Interviewer: The target is the polyketide biosynthesis acyl carrier protein AcpK, from Actinomycetes.

Its sequence: MNEAEIFALIRAQLIEIVPEAADVEITLDHSMRDLGANSIDRMDVVITVQDELGIKVPNAELTRANDLRSLVELFSAHASAHA

The starting nanobody, numbered sequentially: EVKLVESGGGLVQPGGSLRLSCAASGGTSGDLLMGWYRQTPGKQRDLVADITRQGFTDYGDSVKGRFTISRDNTKNTVYLQMNSLKPEDTAVYYCARLDSRNVRYGYYEYDYWGQGTQVTVSS

Folding the sequences together gives this model.
Amino acid sequence: MNEAEIFALIRAQLIEIVPEAADVEITLDHSMRDLGANSIDRMDVVITVQDELGIKVPNAELTRANDLRSLVELFSAHASAHA
Amino acid sequence: EVKLVESGGGLVQPGGSLRLSCAASGGTSGDLLMGWYRQTPGKQRDLVADITRQGFTDYGDSVKGRFTISRDNTKNTVYLQMNSLKPEDTAVYYCARLDSRNVRYGYYEYDYWGQGTQVTVSS
């Protein structure tokens, strides 16, 4: 799954959990926090995306990803390393 | 059964620092979210900071950049490092814990609350 597909997946899960996020055009420079996601919402998004990708990312890395670009790059790296 | 014990409150001068601790006695199963709220007389409890078991955090706008929430899962303890304290930070600080998602009308109902610790910022 390439980065564009991972971005689309994250966006879909974010909108499902935080419907008001759909009110703006979501970009890689946004953070989930700025789009209205609280700490539990952000946890839920990253857990669901990891399940969809079949990967497990260390929590310390997940909590350091402060925008969608960082999060996509992080998931892409782990998905590529996982066969 | 879970019991929350706050410590670290006290009197401090403006610009000073304090570190609050909240130790949870009991099992860690179900630990979804822990956080700090504060209350001044006649007002509602306001979010100061929260942290999920995984380490995701939120802060109230008035403390962002000055306060840091962290957790030590080996000690079942959550900390609030409070820097650059102002008189407006004077309040009773309460620890709270949510063990499972129990959202009603978009609100979380915390399962446990501590008894509170006083923080006073004054010359």
């Amino acid at each position: 799954m390439n980065e564009a597909e991972i971005f689309a997946l994250i966006r879909a899960q974010l909108i499902e959990i935080v419907p008001e996020a759909a009110d703006v055009e979501i970009t890689l420079d946004h953070s989930m926090r700025d789009l209205g996601a609280n700490s539990i919402d952000r946890m839920d998004v990253v857990i669901t995306v990891q399940d969809e990708l079949g990967i497990k990312v260390p929590n310390a890395e997940l909590t350091r990803a402060n925008d969608l670009r960082s999060l996509v790059e992080l998931f892409s790296a782990h998905a590529s390393a996982h066969a | 059964e879970v019991k929350l014990v706050e410590s670290g409150g006290g009197l401090v001068q403006p610009g000073g620092s304090l570190r609050l601790s909240c130790a949870a006695s009991g099992g860690t199963s179900g630990d979804l979210l822990m956080g700090w709220y504060r209350q001044t007389p006649g007002k509602q409890r306001d979010l100061v900071a929260d942290i999920t078991r995984q380490g995701f955090t939120d802060y109230g706008d008035s403390v962002k950049g000055r306060f840091t929430i962290s957790r030590d899962n080996t000690k079942n303890t959550v900390y609030l490092q409070m820097n650059s304290l102002k008189p407006e930070d004077t309040a009773v600080y309460y620890c709270a814990r949510l063990d499972s998602r129990n959202v009603r009308y978009g609100y979380y109902e915390y399962d446990y609350w501590g008894q509170g610790t006083q923080v006073t910022v004054s010359s």

Designer: All structures and outcomes here are computed predictions, unconfirmed by experiment.

Interviewer: What does L32G/Y108F do?

Designer: Predicted affinity falls sharply. The binder's CDR1 Leu32 rests against target Ile40 and Met43, and its CDR3 Tyr108 against Ile40. With the leucine side chain and tyrosine hydroxyl both gone, the mutant has no reliable placement, and either loss could be responsible.

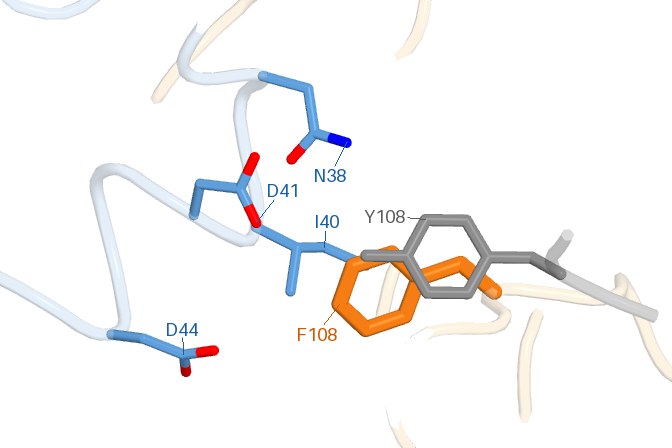
Y108F is overlaid on the parent's pose, with the old side chain gray, the new orange, and target residues including Asn38 and Ile40 blue. Throughout, dashed lines are the polar contacts of just the one model drawn; the text follows the consensus of the predictions, so the two can differ.

Interviewer: And T52V/Y105R?

Designer: The modelled interaction gets stronger, making this the parent for further substitutions. In CDR2, Val52 touches target Ser39, Ile40 and Met43, as threonine does. In CDR3, Tyr105 has no steady partner, whereas Arg105 forms a salt bridge with target Asp41, lies against Val18 and hydrogen-bonds to the Ile17 and Gly36 backbones. Binder Leu32 loses contact with Ile40. Arginine seems the likelier contributor, though this pair cannot establish that.

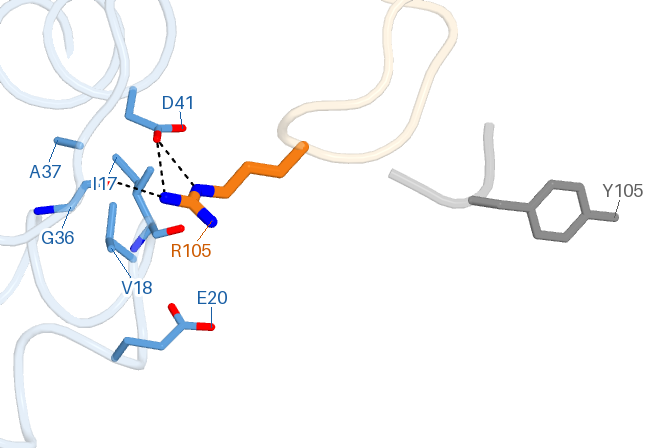
Y105R is shown near target Ile17, Val18, Gly36 and Asp41, with the old binder overlaid on the new pose.

Interviewer: What about R101S, in CDR3?

Designer: Predicted affinity is lower. Serine, short and neutral, cannot replace Arg101's salt bridge to target Asp44, which probably explains the decline. Binder Arg105 also loses its hydrogen bond to target Gly36.

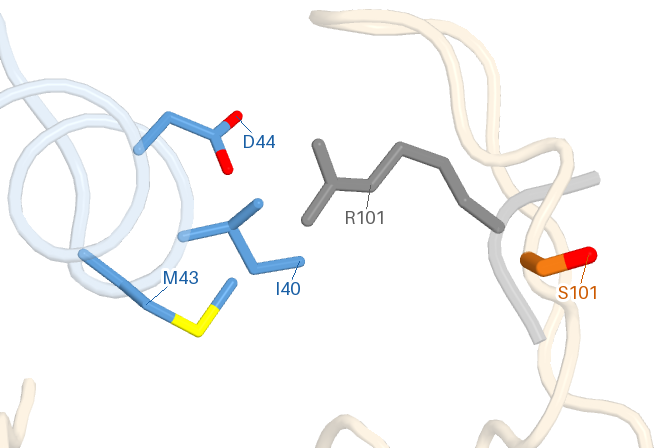
R101S is shown near target Met43 and Asp44.

Interviewer: How does V52M/D58L fare?

Designer: It is predicted to destabilize the complex greatly. The parent's CDR2 Asp58 pairs with target Arg42 and hydrogen-bonds to the Ser39 backbone. Leucine's side chain can do neither, and methionine may crowd position 52, but no dependable structure emerges to confirm this.

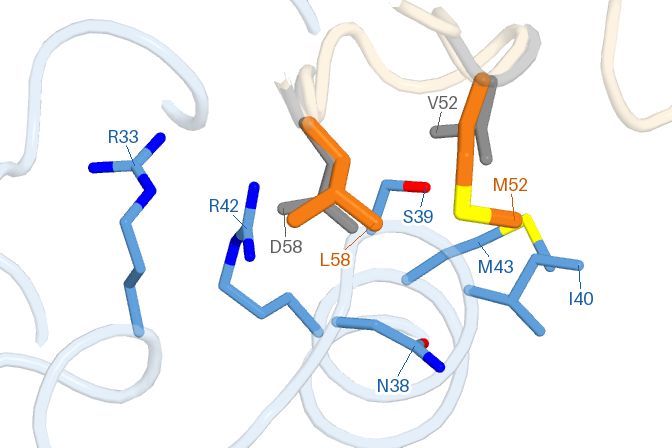
V52M/D58L is overlaid on the parent's pose near target Ser39, Arg42 and Met43.

Interviewer: And L98W/R101E, both in CDR3?

Designer: The modelled interaction gets much weaker, with no clear binding arrangement. Glutamate would face target Asp44 with a like charge, while tryptophan adds bulk where binder Leu98 only grazes target Ile40. Either could hurt.

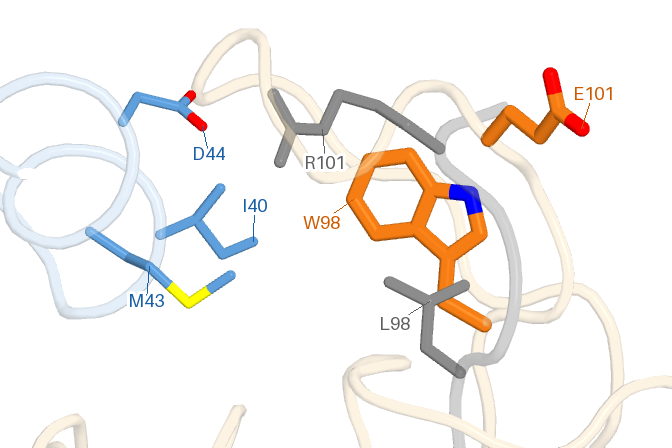
L98W/R101E is shown near target Ile40 and Asp44.

Interviewer: What happens with L98W/R105K?

Designer: Predicted affinity falls steeply, and the mutant's placement is uncertain. Lysine keeps the charge but lacks arginine's broad guanidinium group, which can bond to several target atoms at once. With L98W also present, lysine cannot be judged separately.

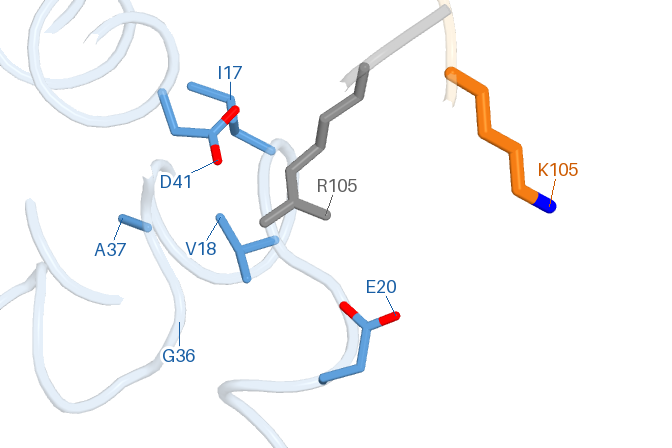
R105K is overlaid on the parent's pose near target Ile17, Gly36 and Asp41.

Interviewer: And F56L/Y108F?

Designer: Predicted affinity is far lower. In CDR2, Phe56 nestles among target Ser39, Arg42, Met43, Val46, Leu62 and Thr63, a space leucine may fill poorly. Binder Tyr108 hydrogen-bonds to target Asn38 in this parent, so its hydroxyl may matter too. The mutant's own contacts are unresolved.

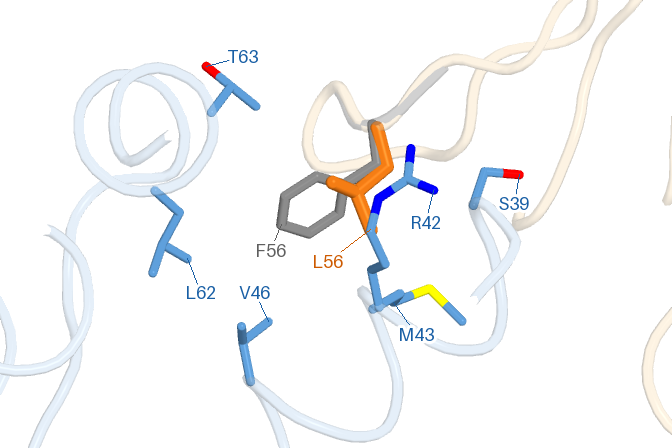
F56L is overlaid on the parent's pose near target Met43, Val46 and Leu62.

Interviewer: What does D58R/G106T give?

Designer: A much weaker modelled interaction, without a trustworthy structure. Arg58 would put positive charge beside target Arg42, replacing attraction with repulsion. Binder Gly106 only brushes target Asn38, but threonine could restrict the shape of CDR3.

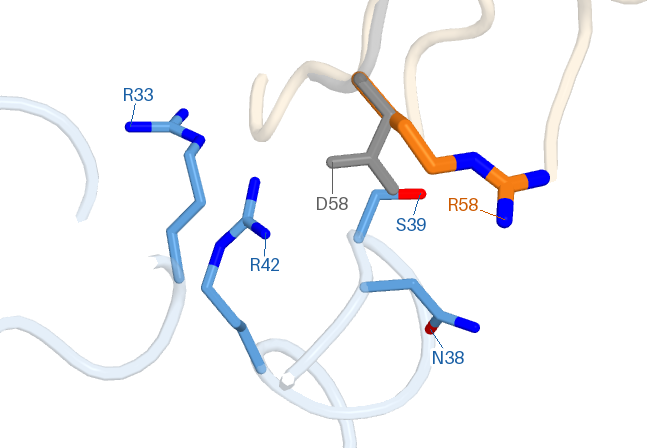
D58R is overlaid on the parent's pose near target Arg33 and Arg42.

Interviewer: And R101D alone?

Designer: Predicted affinity falls sharply, and the binder finds no convincing placement. Serine removes the bridge to target Asp44 at a smaller cost, which suggests that aspartate adds repulsion to that loss.

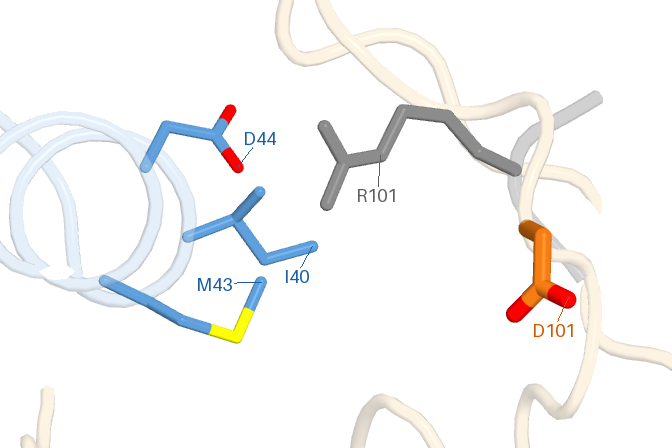
R101D is overlaid on the parent's pose near target Asp44.

Interviewer: How about R53I/D58R?

Designer: This pair is predicted to destabilize the complex severely, leaving its geometry uncertain. Binder Arg53 hardly reaches target Asn59, so I suspect the charge reversal at 58, although it again comes with another substitution.

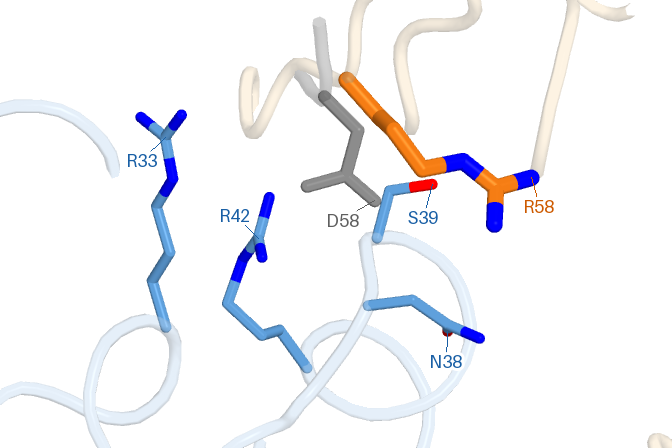
D58R is shown near target Arg33, Ser39 and Arg42.

Interviewer: And D58L/R101F?

Designer: The modelled interaction gets far weaker. Two hydrophobic side chains replace the binder's charged partners for target Arg42 and Asp44. No reliable arrangement emerges, plausibly because both salt bridges are gone.

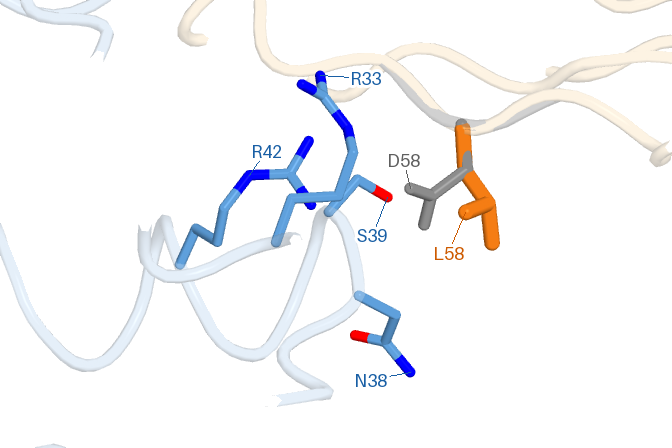
D58L is overlaid on the parent's pose near target Ser39 and Arg42.

Interviewer: What about Q54W/F56I, in CDR2?

Designer: Predicted affinity is much lower, and the new contacts cannot be assigned. Binder Gln54 lies against target Met43 and Asn59, where tryptophan may be too large, while branched isoleucine may be a poor substitute for Phe56's flat ring.

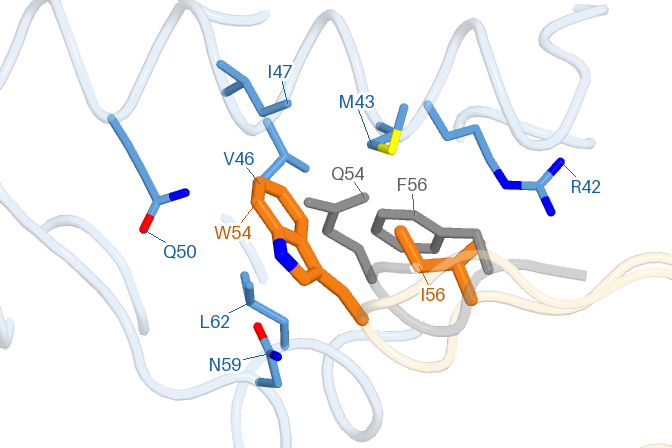
Q54W/F56I is shown near target Met43, Val46 and Asn59.

Interviewer: And L98Q?

Designer: Predicted affinity falls. Glutamine loses leucine's faint touch on target Ile40, which binder Val103 now contacts, and binder Arg105 loses its bond to target Gly36. I infer that Leu98 helps position CDR3.

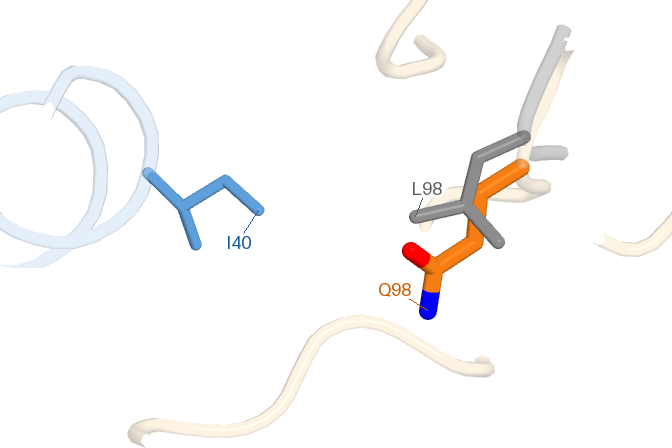
L98Q is shown beside target Ile40.

Interviewer: How does F56W/T57A fare?

Designer: The modelled interaction weakens greatly, with no settled placement. Binder Thr57 bonds to target Arg33 and Arg42 through its backbone, which alanine retains. An oversized ring at 56 is therefore a plausible cause, though alanine may contribute.

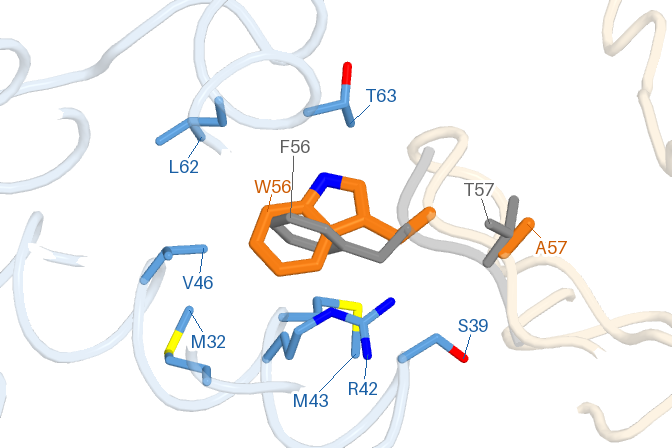
F56W/T57A is shown near target Arg42, Met43 and Leu62.

Interviewer: And V52T/T57I?

Designer: It is predicted to stabilize the complex and becomes the parent. The restored Thr52 still touches target Ser39, Ile40 and Met43, and binder Ile57 keeps the backbone bonds to target Arg33 and Arg42. These unchanged contacts don't explain the gain.

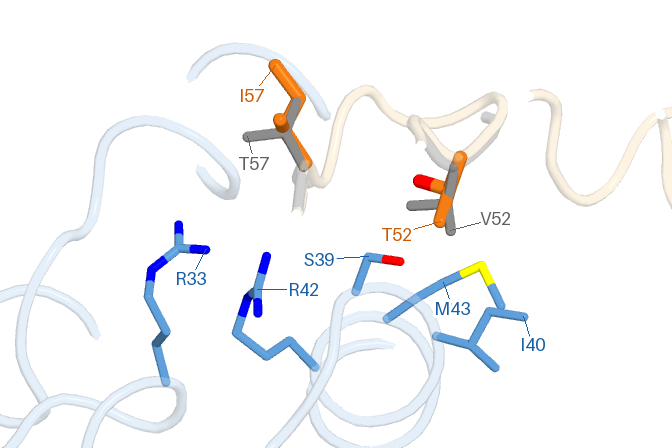
V52T/T57I is shown near target Arg33, Ser39 and Arg42.

Interviewer: What does R105Y do?

Designer: Predicted affinity falls steeply. In this parent, Arg105 bridges target Glu20 and Asp41, touches Val18 and bonds to the Gly36 backbone, whereas tyrosine merely skims Ile17. This reversal isolates arginine's value, probably as a match for that acidic patch.

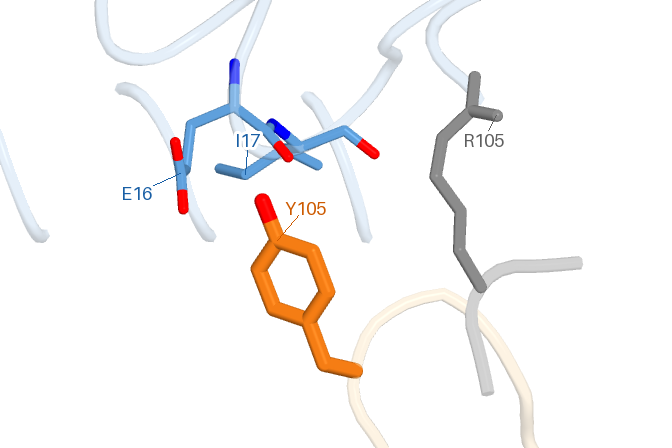
R105Y is shown near target Glu16 and Ile17, with the old binder overlaid on the new pose.

Interviewer: And Q54L?

Designer: Predicted affinity rises sharply, giving a new parent. Leucine keeps glutamine's contacts with target Met43 and Asn59 and adds Ile47. A nonpolar side chain likely suits the greasy surface of Met43 and Ile47 better than an amide does.

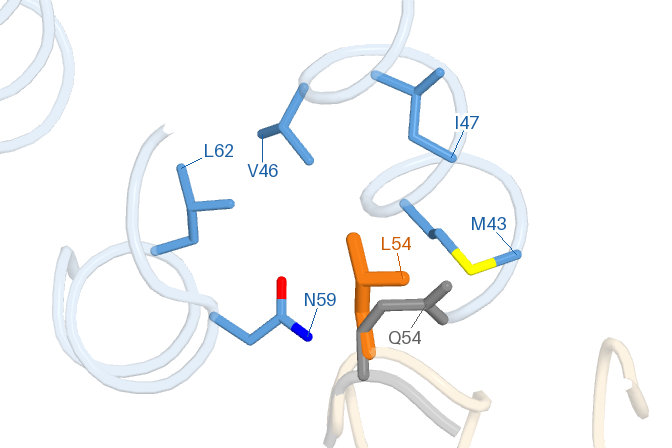
Q54L is shown near target Met43, Ile47 and Asn59.

Interviewer: How about L54F/I57V?

Designer: The modelled interaction gets weaker. Both positions keep their partners, while binder Leu32 regains target Ile40 and binder Arg105 loses a backbone bond to target Ile17. The ring may fit less well, but the contacts offer no clear cause.

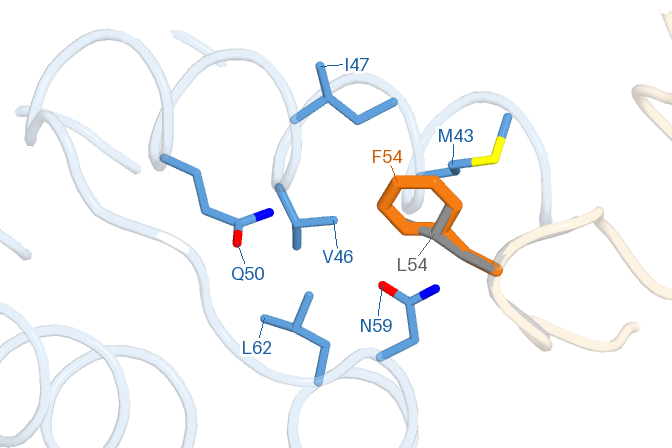
L54F is shown near target Met43, Ile47 and Asn59.

Interviewer: And D58F/G106R?

Designer: Predicted affinity is far lower. Phenylalanine trades Asp58's salt bridges to target Arg33 and Arg42 for glancing contacts. Binder Arg106, unlike glycine, engages target Val18, Glu20 and Asp41, but neighbouring Arg105 loses contacts with those same residues, so the two arginines appear to compete.

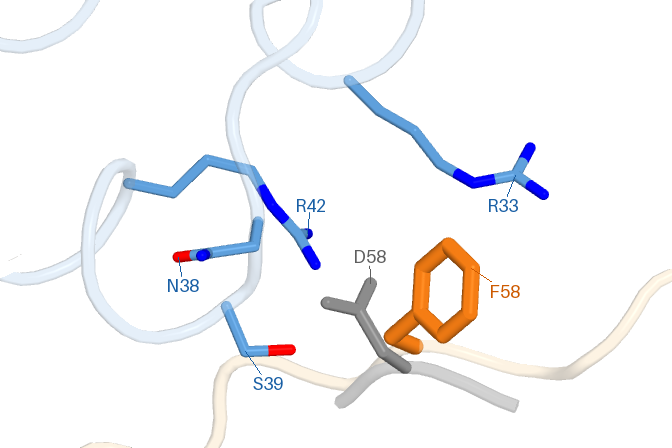
D58F is shown near target Arg33, Ser39 and Arg42.

Interviewer: Which design is best overall?

Designer: The one carrying Q54L/T57I/Y105R, whose predicted affinity is far higher than the starting nanobody's.

Its sequence: EVKLVESGGGLVQPGGSLRLSCAASGGTSGDLLMGWYRQTPGKQRDLVADITRLGFIDYGDSVKGRFTISRDNTKNTVYLQMNSLKPEDTAVYYCARLDSRNVRRGYYEYDYWGQGTQVTVSS

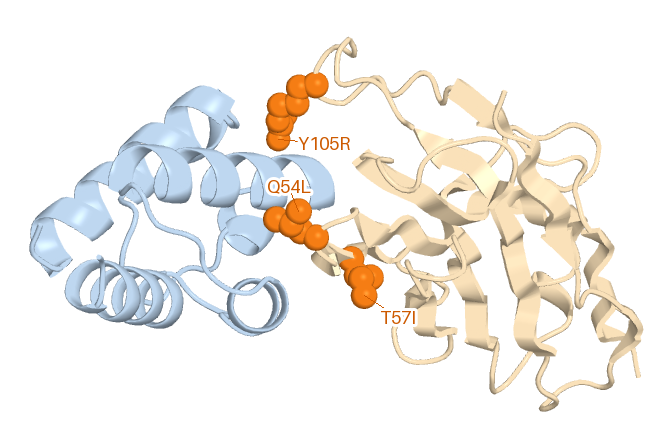
The final complex shows the target in pale blue and the binder in pale orange, with the Q54L/T57I/Y105R side chains as orange spheres.

Interviewer: So what does this target want from a binder?

Designer: The predictions favor a hydrophobic centre flanked by matched charges. Binder Leu54 and Phe56 cover the target surface around Met43, Val46 and Ile47, while binder Leu33, Thr52 and Tyr108 meet target Ile40. Around them, the binder benefits from aspartate at 58 facing target Arg33 and Arg42, arginine at 101 facing Asp44, and arginine at 105 facing Glu20 and Asp41. Position 57 bonds through its backbone, and Leu98 may support CDR3.

They argue against removing those charges or placing an acid at 101. Resizing Phe56, putting large rings at 54 or 98, and dropping Tyr108's hydroxyl also look unfavorable, though that evidence, like the case for Asp58, comes only from paired substitutions.